# Nanobody substitutions against coenzyme PQQ synthesis protein D

A tryptophan on a β-strand, with helices close by, was the landmark of this site on coenzyme PQQ synthesis protein D from Actinomycetes.

Target sequence: MSLALAAHVSATETEDGGMVLLDGRSGRHWKLNPTGGAILRVLLGEPSQEAAIGVLLRAHPQSAERIPDDVVNLVRTLRDRQLVAS

Starting nanobody: EVQLVESGGGLVQAGGSLRLSCAASGFSVSGYGMGWYRQAPGKQRVVVASIEGKFLTGYPDSVKGRFTISRDNAKNTVYLQMNSLKPEDTAVYYCAKLPRRSVERADHWGQGTQVTVSS

A model of the two together, with the target as the first chain:
Amino acid sequence: MSLALAAHVSATETEDGGMVLLDGRSGRHWKLNPTGGAILRVLLGEPSQEAAIGVLLRAHPQSAERIPDDVVNLVRTLRDRQLVAS
Amino acid sequence: EVQLVESGGGLVQAGGSLRLSCAASGFSVSGYGMGWYRQAPGKQRVVVASIEGKFLTGYPDSVKGRFTISRDNAKNTVYLQMNSLKPEDTAVYYCAKLPRRSVERADHWGQGTQVTVSS
């Protein structure tokens, strides 16, 4: 199953390509920088984390060495803060 | 053993700015979520900024746009830039490692640094 925002979370893109996630339960605002925003947008549009990594590797071949770890770490962080559903 | 030492507090007029520092030892700040909390007299300690990994920061609505958390992994130090300060920001500010499930509660704290904002 693809990654999805948690039901209580809404997302807004920022002008610089990042994202703001509003946690409707706590009222907290979470900011993703442009790189994090790009990763999350791909994750939300792909059927799996592995598929999202593939998309990112094709789009950013010069960053290939770091992309798998960056994706894994971002997903873990978002899950730990209950911003996404598995 | 884990130690966190906050500094940079003081007295400032409303509208002013302060930068707080948190020197960590016994662990690497890069390996954990880190946060700033504050406690005003008679109130509970609440989180005012958090930083997670390379991509994510978080803030309550009460400080949105005024506070910025950052870290310098080489110095093992976390910072809080506080701008447009208000008297209601008056509190003791604490640095902590973030818990996994909720940023509201941490269980290891520094000694704190007092911030006083005069009107």
């Amino acid at each position: 199953m693809s990654l999805a925002l948690a039901a209580h979370v809404s997302a807004t893109e920022t002008e610089d390509g990042g994202m703001v996630l509003l946690d409707g339960r706590s009222g907290r605002h979470w900011k993703l920088n442009p790189t994090g925003g790009a990763i999350l947008r791909v994750l939300l549009g792909e059927p799996s984390q592995e598929a999202a990594i593939g998309v990112l590797l094709r789009a950013h071949p010069q960053s290939a060495e770091r992309i798998p770890d960056d994706v894994v770490n971002l997903v873990r962080t978002l899950r730990d803060r209950q911003l996404v559903a598995s | 053993e884990v130690q966190l030492v906050e500094s940079g507090g003081g007295l400032v007029q409303a509208g002013g700015s302060l930068r707080l520092s948190c020197a960590a030892s016994g662990f690497s700040v890069s390996g954990y979520g880190m946060g700033w909390y504050r406690q005003a007299p008679g109130k509970q300690r609440v989180v005012v900024a958090s930083i997670e990994g390379k991509f994510l920061t978080g803030y309550p609505d009460s400080v949105k746009g005024r506070f910025t958390i950052s870290r310098d992994n080489a110095k093992n130090t976390v910072y809080l830039q506080m701008n447009s300060l208000k008297p209601e920001d008056t509190a003791v500010y604490y640095c902590a490692k973030l818990p996994r499930r909720s940023v509201e509660r941490a269980d290891h704290w520094g000694q704190g640094t007092q911030v006083t904002v005069s009107s």

All structures were predicted, and each substitution's effect was deduced from the modelled interface rather than measured. Numbering runs sequentially along each chain, not by an antibody scheme.

In the starting design, the first running best, the binder's CDR2 made backbone hydrogen bonds with target His29, Lys31 and Asn33, alongside that tryptophan, Trp30. Every substitution below was made in the binder, on the running best.

## Tyrosine 59 to glutamine, arginine 101 to tyrosine

Tyr59 in CDR2 paired backbones with target His29, while Arg101 in CDR3 grazed target Arg81. The calculation disfavored this mutant. Gln59 kept the backbone bond, but Tyr101 made no lasting contact and binder Lys64 left target His29. Neither substitution could be singled out.

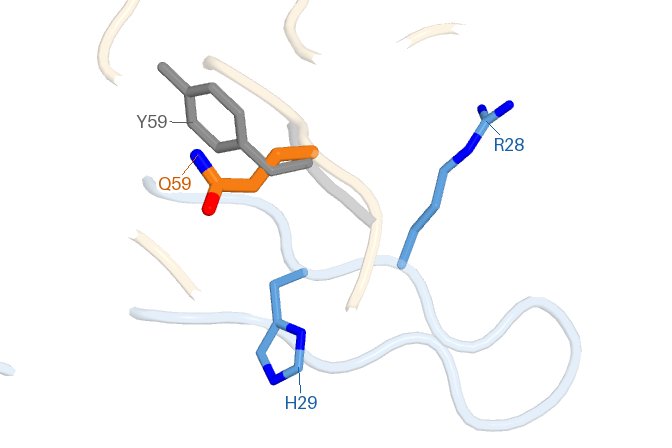
Tyrosine 59 to glutamine near target Arg28 and His29, with the old side chain gray, the new one orange and target residues blue. In every panel, a dashed line is a polar contact in that particular model; the description keeps to bonds found in a majority of the models.

## Tyrosine 59 to aspartate

The same partner of target His29 was changed alone. This was expected to reduce affinity sharply. The backbone bond survived, and His29 gained a hydrogen bond from binder Asp61 while losing binder Lys64. Aspartate's poor fit to β-strands may have weakened the pairing.

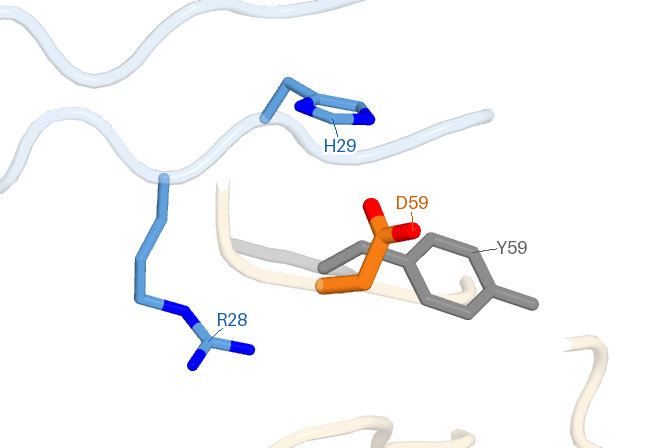
Tyrosine 59 to aspartate beside target Arg28 and His29.

## Threonine 57 to valine

Thr57 in CDR2 shared a backbone hydrogen bond with target Lys31. Predicted affinity hardly moved, and threonine stayed. Valine kept the bond and rested against Lys31, suggesting that the hydroxyl was dispensable.

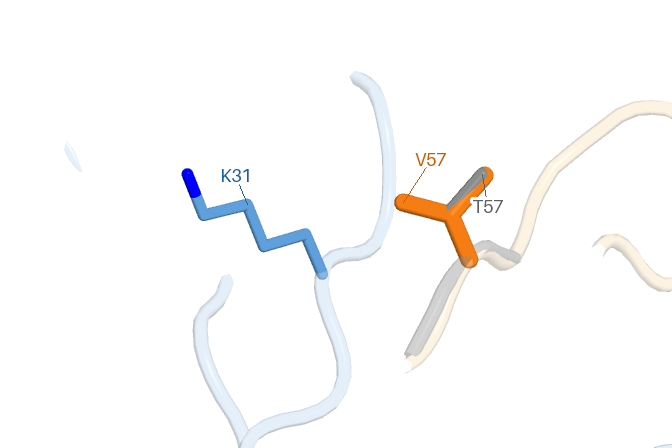
Threonine 57 to valine beside target Lys31.

## Proline 99 to serine

Pro99 in CDR3 only brushed target Arg81. Serine was expected to enhance affinity, and this mutant became the running best. Ser99 had no persistent partner, so contacts did not explain the gain; removing proline's ring may have relaxed the loop.

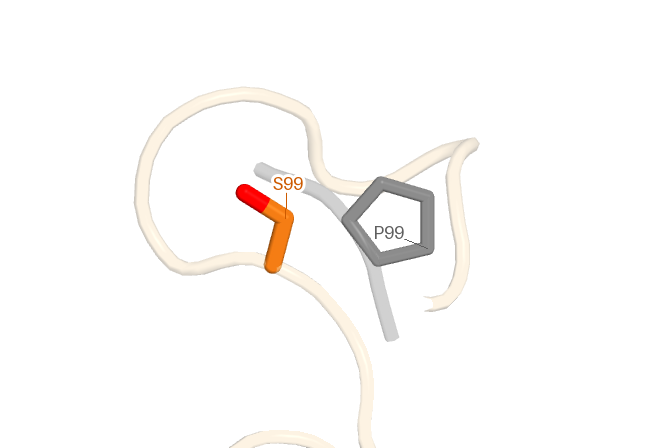
Proline 99 to serine, with the old binder overlaid on the new pose and no target residue close enough to draw.

## Leucine 56 to aspartate, glycine 58 to arginine

In CDR2, Leu56 nestled among target Trp30, Leu32, Thr77, Leu78 and Leu83, while Gly58 skimmed target His29 and Trp30. The pair was strongly disfavored, and the binder could not be placed reliably. Burying a charge or crowding the strand could each have been responsible.

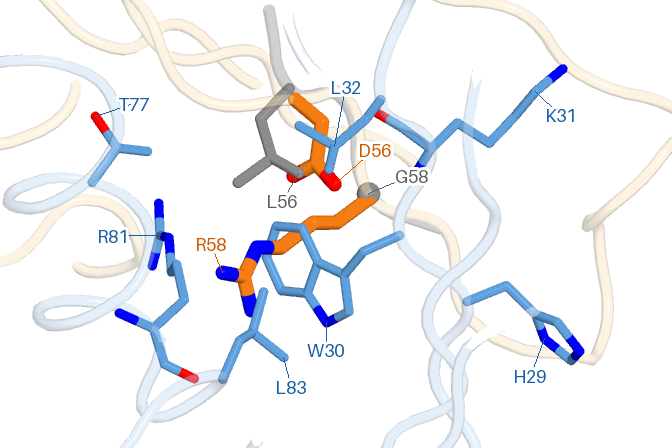
Leucine 56 to aspartate and glycine 58 to arginine, overlaid on the earlier pose near target His29, Trp30 and Leu32.

## Serine 28 to threonine

Ser28 in CDR1 had no stable contact with the target. The calculation was indifferent to this substitution, which was not kept. Threonine found no partner either.

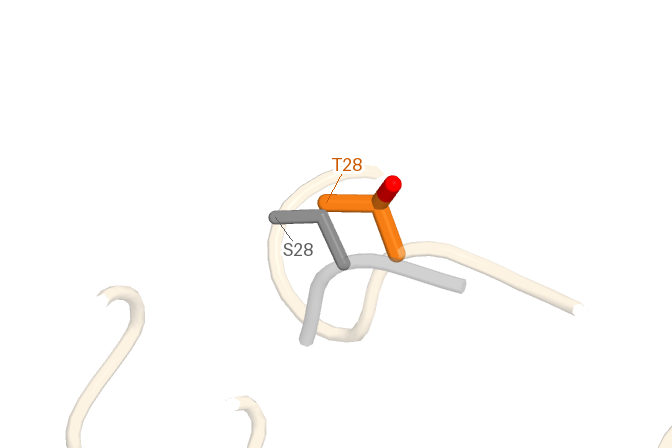
Serine 28 to threonine, with no target residue in drawing range.

## Leucine 56 to aspartate

Here Leu56 was replaced alone, within the hydrophobic patch around target Trp30 and Leu32. A large drop in affinity was predicted, with no dependable binding pose. Aspartate therefore sufficed to disrupt the model, probably because a carboxylate loses water there without gaining a compensating partner.

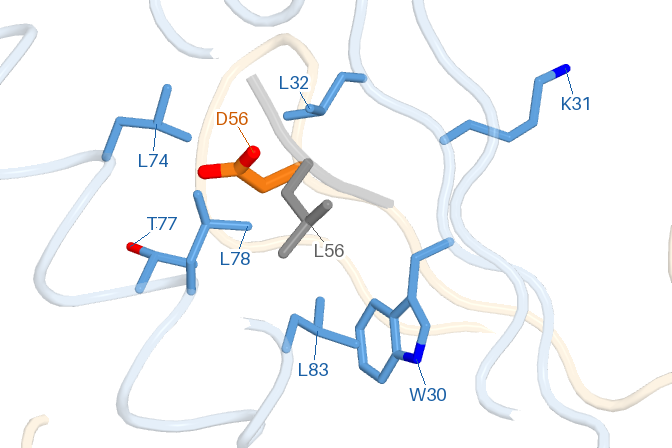
Leucine 56 to aspartate, overlaid on the earlier pose among target Trp30, Leu32, Leu78 and Leu83.

## Glycine 58 to valine

Gly58 lay lightly against target His29 and Trp30. Valine was expected to reduce affinity. Yet it packed against target Arg28 and Trp30, and binder Glu104 gained a salt bridge to target Arg81. The added contacts did not account for the result; extra bulk may have strained the paired strands.

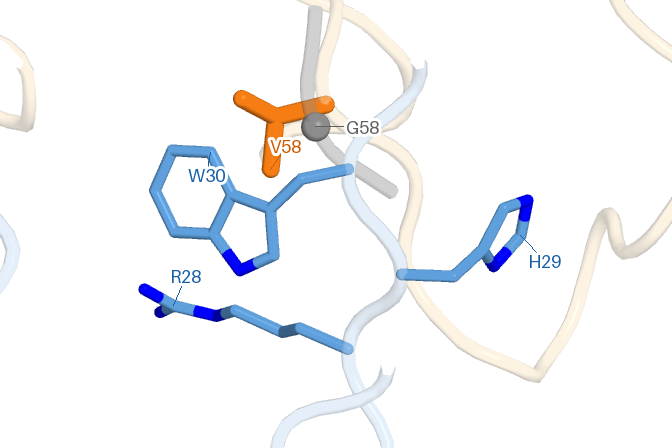
Glycine 58 to valine beside target Arg28, His29 and Trp30.

## Phenylalanine 55 to alanine, tyrosine 59 to aspartate

Phe55 in CDR2 paired backbones with target Asn33 and filled a pocket lined by target Thr35, Gly36, Ile39, Asp70 and Leu74. Binder Tyr59 met target His29 and Lys31. The calculation heavily disfavored this mutant and gave no trustworthy pose. Asp59 had already been damaging alone, so the cost of removing the phenylalanine ring remained unclear.

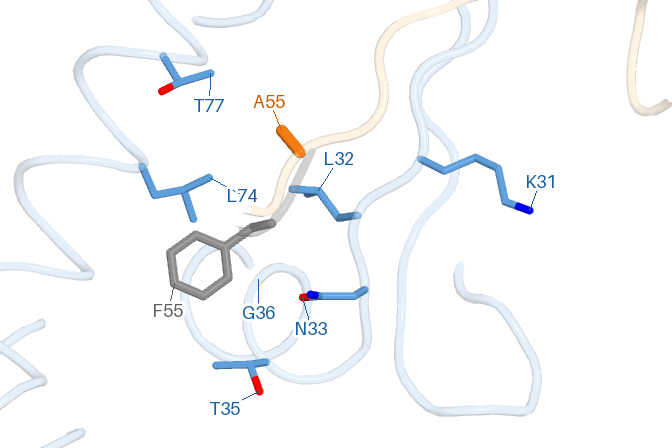
Phenylalanine 55 to alanine, overlaid on the earlier pose near target Asn33, Thr35, Gly36 and Leu74.

## Serine 28 to threonine, leucine 98 to valine

Ser28 lacked a steady partner, and Leu98 in CDR3 just reached target Arg81. This mutant was favored, and both substitutions entered the running best.

Thr28 and Val98 gained no contacts themselves. However, binder Ser99 formed a backbone hydrogen bond with target Arg81, and binder Arg100 formed a salt bridge with target Asp80, despite nearing the target's positive Arg76. Binder Leu56 lost target Thr77. Since Thr28 alone had been neutral, Val98 probably helped by repositioning CDR3.

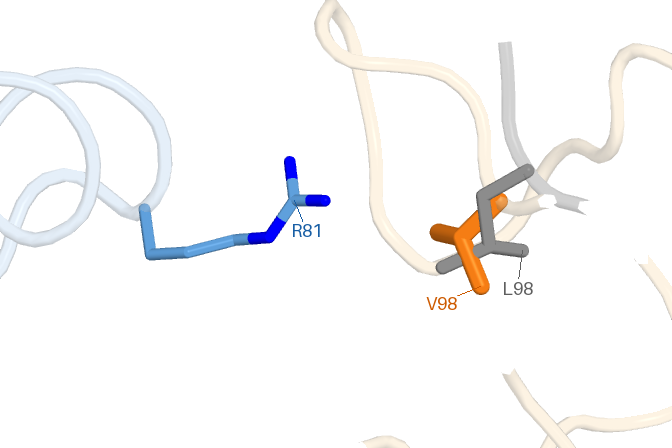
Leucine 98 to valine near target Arg81.

## Phenylalanine 55 to lysine

The Phe55 ring occupied the pocket by target Gly36, Ile39 and Leu74. Lysine was expected to reduce affinity greatly, and no convincing complex emerged. Even with target Asp70 nearby, the pocket apparently suited a nonpolar ring far better than a flexible, charged chain.

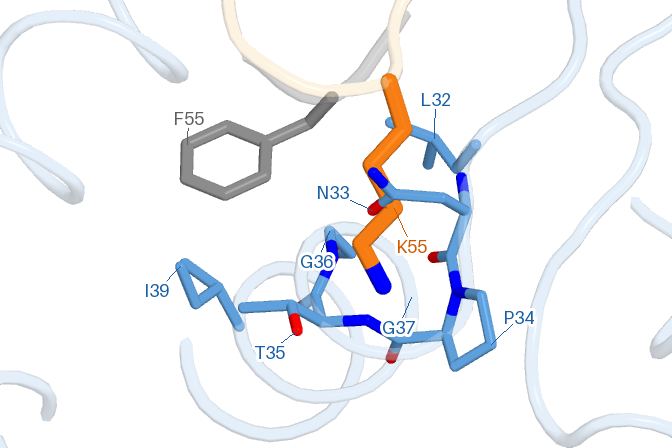
Phenylalanine 55 to lysine, overlaid on the earlier pose near target Asn33, Gly36 and Ile39.

## Leucine 56 to valine, arginine 100 to lysine

Leu56 touched target Trp30, Leu32 and Leu78, while binder Arg100 engaged target Arg76, Asp80 and Arg81. Computed affinity was essentially unchanged, and the running best stood. Val56 reached target Trp30, Leu32 and Thr77, so a smaller hydrophobe seemed adequate. Lys100 kept the backbone bond to target Arg81 but lost both the salt bridge and the like-charge approach, changes that may have cancelled.

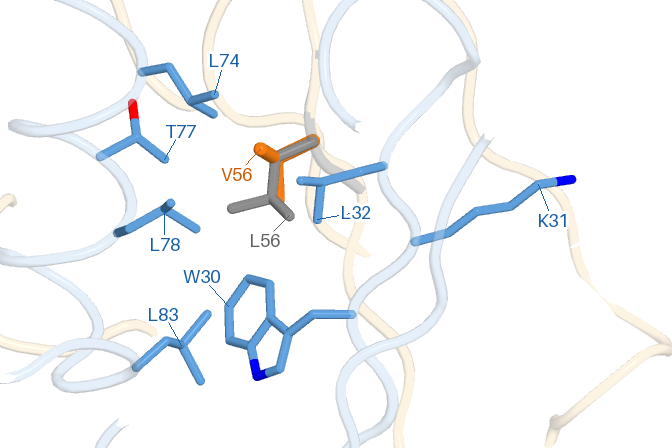
Leucine 56 to valine among target Trp30, Leu32, Thr77 and Leu78.

## Glutamate 52 to asparagine

Glu52 in CDR2 formed a salt bridge with target Arg81 and leaned on target Trp30 and Thr77. Asparagine was strongly disfavored. It scarcely reached Thr77 or Arg81, while binder Lys64 and Val103 lost their packing against target His29 and Trp30, respectively. Losing the charge pair was the likely cause.

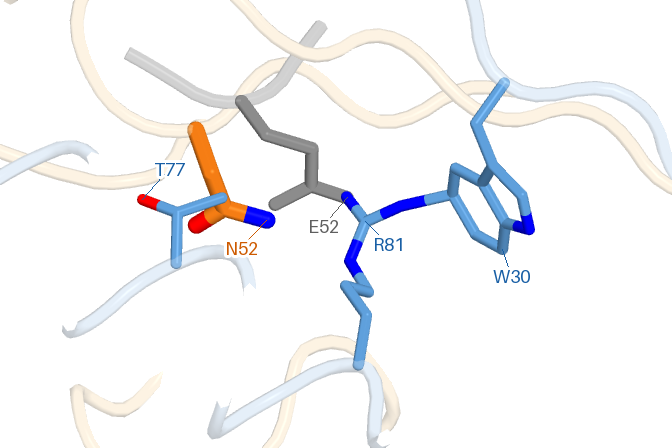
Glutamate 52 to asparagine near target Trp30, Thr77 and Arg81.

## Glycine 33 to alanine, valine 103 to isoleucine

Gly33 in CDR1 had no regular contact, whereas Val103 in CDR3 lay against target Arg28, Trp30 and Arg81. The calculation showed no real preference, and neither substitution was retained. Ala33 grazed target Arg81, Ile103 held only target Trp30, and binder Glu52 added packing against Arg81. These small shifts may have balanced out.

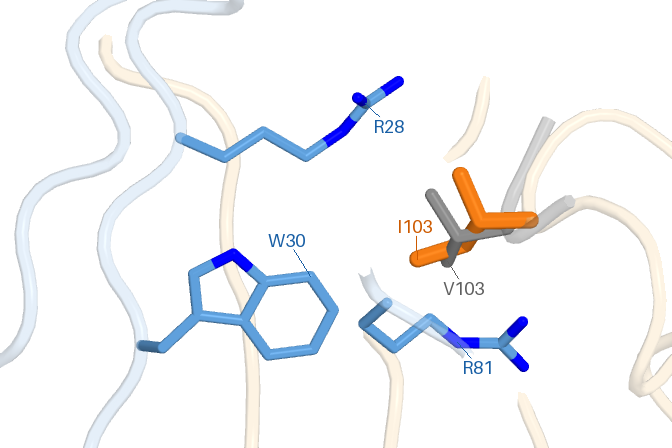
Valine 103 to isoleucine near target Arg28, Trp30 and Arg81.

## Serine 50 to threonine, tyrosine 59 to tryptophan

Ser50 in CDR2 brushed target Trp30, and binder Tyr59 paired with target His29. Expected affinity stayed level, leaving the running best in place. Thr50 remained peripheral, while Trp59 kept the backbone bond and spread over target His29, Trp30 and Lys31. Binder Glu52 lost target Thr77. A larger aromatic seemed acceptable without offering a net gain.

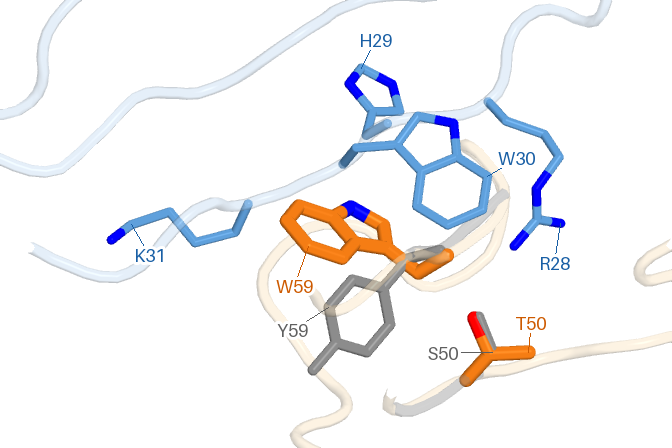
Tyrosine 59 to tryptophan and serine 50 to threonine along target Arg28 through Lys31.

## Phenylalanine 55 to methionine, arginine 100 to glycine

Phe55 reached target Ile39 in its pocket, and binder Arg100 bridged to target Asp80. This mutant was expected to reduce affinity. Met55 retained the pocket contacts except Ile39, and Gly100 lost the salt bridge. A backbone bond to target Arg81 also passed from binder Ser99 to Arg101. Poorer pocket filling, a looser CDR3 or both could have contributed.

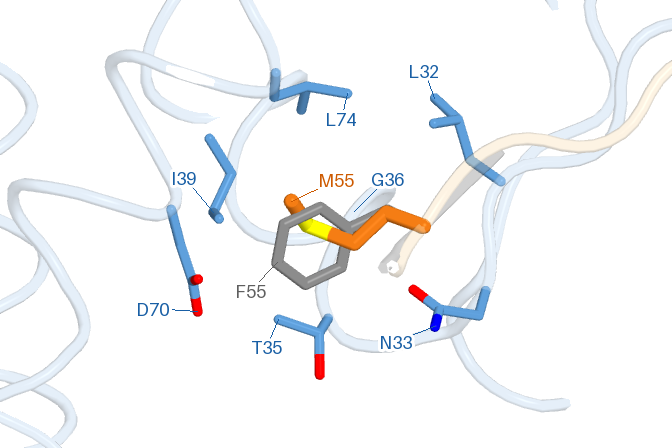
Phenylalanine 55 to methionine among target Asn33, Ile39, Asp70 and Leu74.

## Leucine 56 to histidine, valine 98 to glycine

Leu56 sat against target Trp30, Leu32 and Leu78, while binder Val98 hardly met target Arg81. The calculation disfavored the pair by a wide margin and left the pose uncertain. A polar ring plausibly mismatched the hydrophobic patch, although glycine might also have unsettled CDR3.

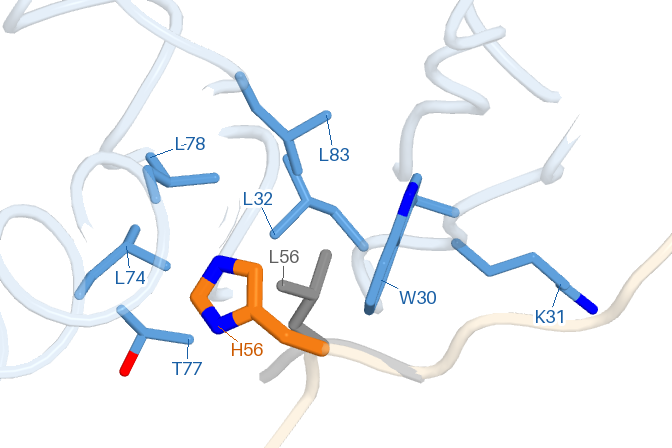
Leucine 56 to histidine, overlaid on the earlier pose near target Trp30, Leu32 and Leu78.

## Glutamate 52 to glutamine, threonine 57 to isoleucine

Glu52 paired its charge with target Arg81, and binder Thr57 paired its backbone with target Lys31. Predicted affinity fell steeply. Ile57 kept the backbone bond, but Gln52 replaced the salt bridge with a hydrogen bond and packing. Given the earlier tolerance of valine at 57, the missing charge was the likelier cause.

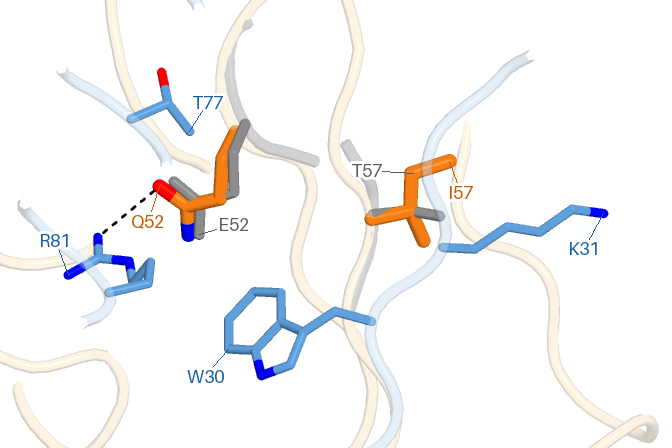
Glutamate 52 to glutamine and threonine 57 to isoleucine near target Trp30, Lys31, Thr77 and Arg81.

## Glutamate 52 to aspartate, valine 103 to isoleucine

Glu52 and Val103 both contacted target Trp30 and Arg81. This mutant was about neutral in the calculation and was not carried forward. Asp52 preserved the salt bridge, and Ile103 kept valine's contacts. Set beside the two amides, aspartate suggested that charge mattered more than length at position 52.

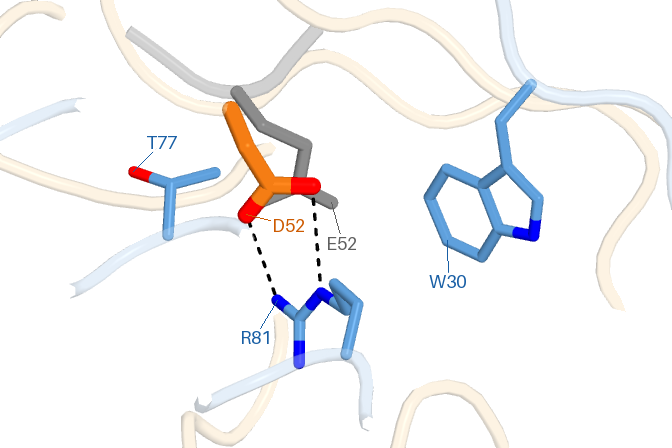
Glutamate 52 to aspartate near target Trp30, Thr77 and Arg81.

## The resulting design and the target's preferences

The overall best design: EVQLVESGGGLVQAGGSLRLSCAASGFTVSGYGMGWYRQAPGKQRVVVASIEGKFLTGYPDSVKGRFTISRDNAKNTVYLQMNSLKPEDTAVYYCAKVSRRSVERADHWGQGTQVTVSS

It carried serine 28 to threonine, leucine 98 to valine and proline 99 to serine. The calculation strongly favored it over the start and modelled its interface confidently.

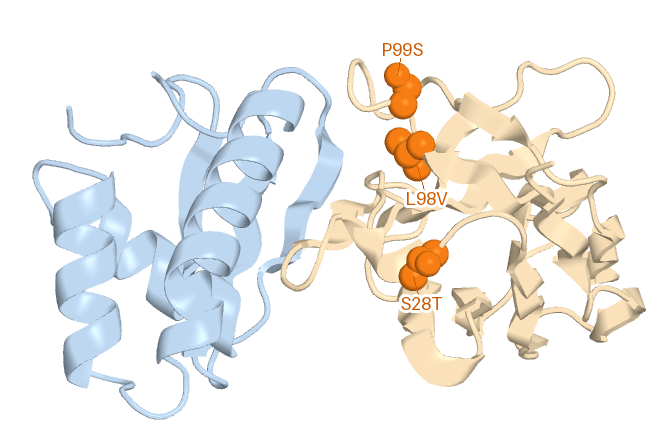
The whole final complex, with the target pale blue, the binder pale orange and the substituted side chains as orange spheres.

The predictions favored a CDR2 paired along the target's strand and anchored by three side chains. These were phenylalanine at 55 for the pocket by target Ile39 and Leu74, an aliphatic residue at 56 against target Trp30 and Leu32, and an acid at 52 facing target Arg81. Binder Lys54 also bridged to target Asp70, though it was never varied.

Further along the binder, the calculation preferred glycine at 58 and an aromatic at 59, and accepted threonine or valine at 57. In CDR3 it favored Val98 and Ser99, with a basic residue at 100 near target Asp80 and a branched hydrophobe at 103 against target Trp30.

The predictions argued against lysine at 55, aspartate at 56 or 59, a neutral amide at 52 and added bulk at 58, even where that bulk made new contacts.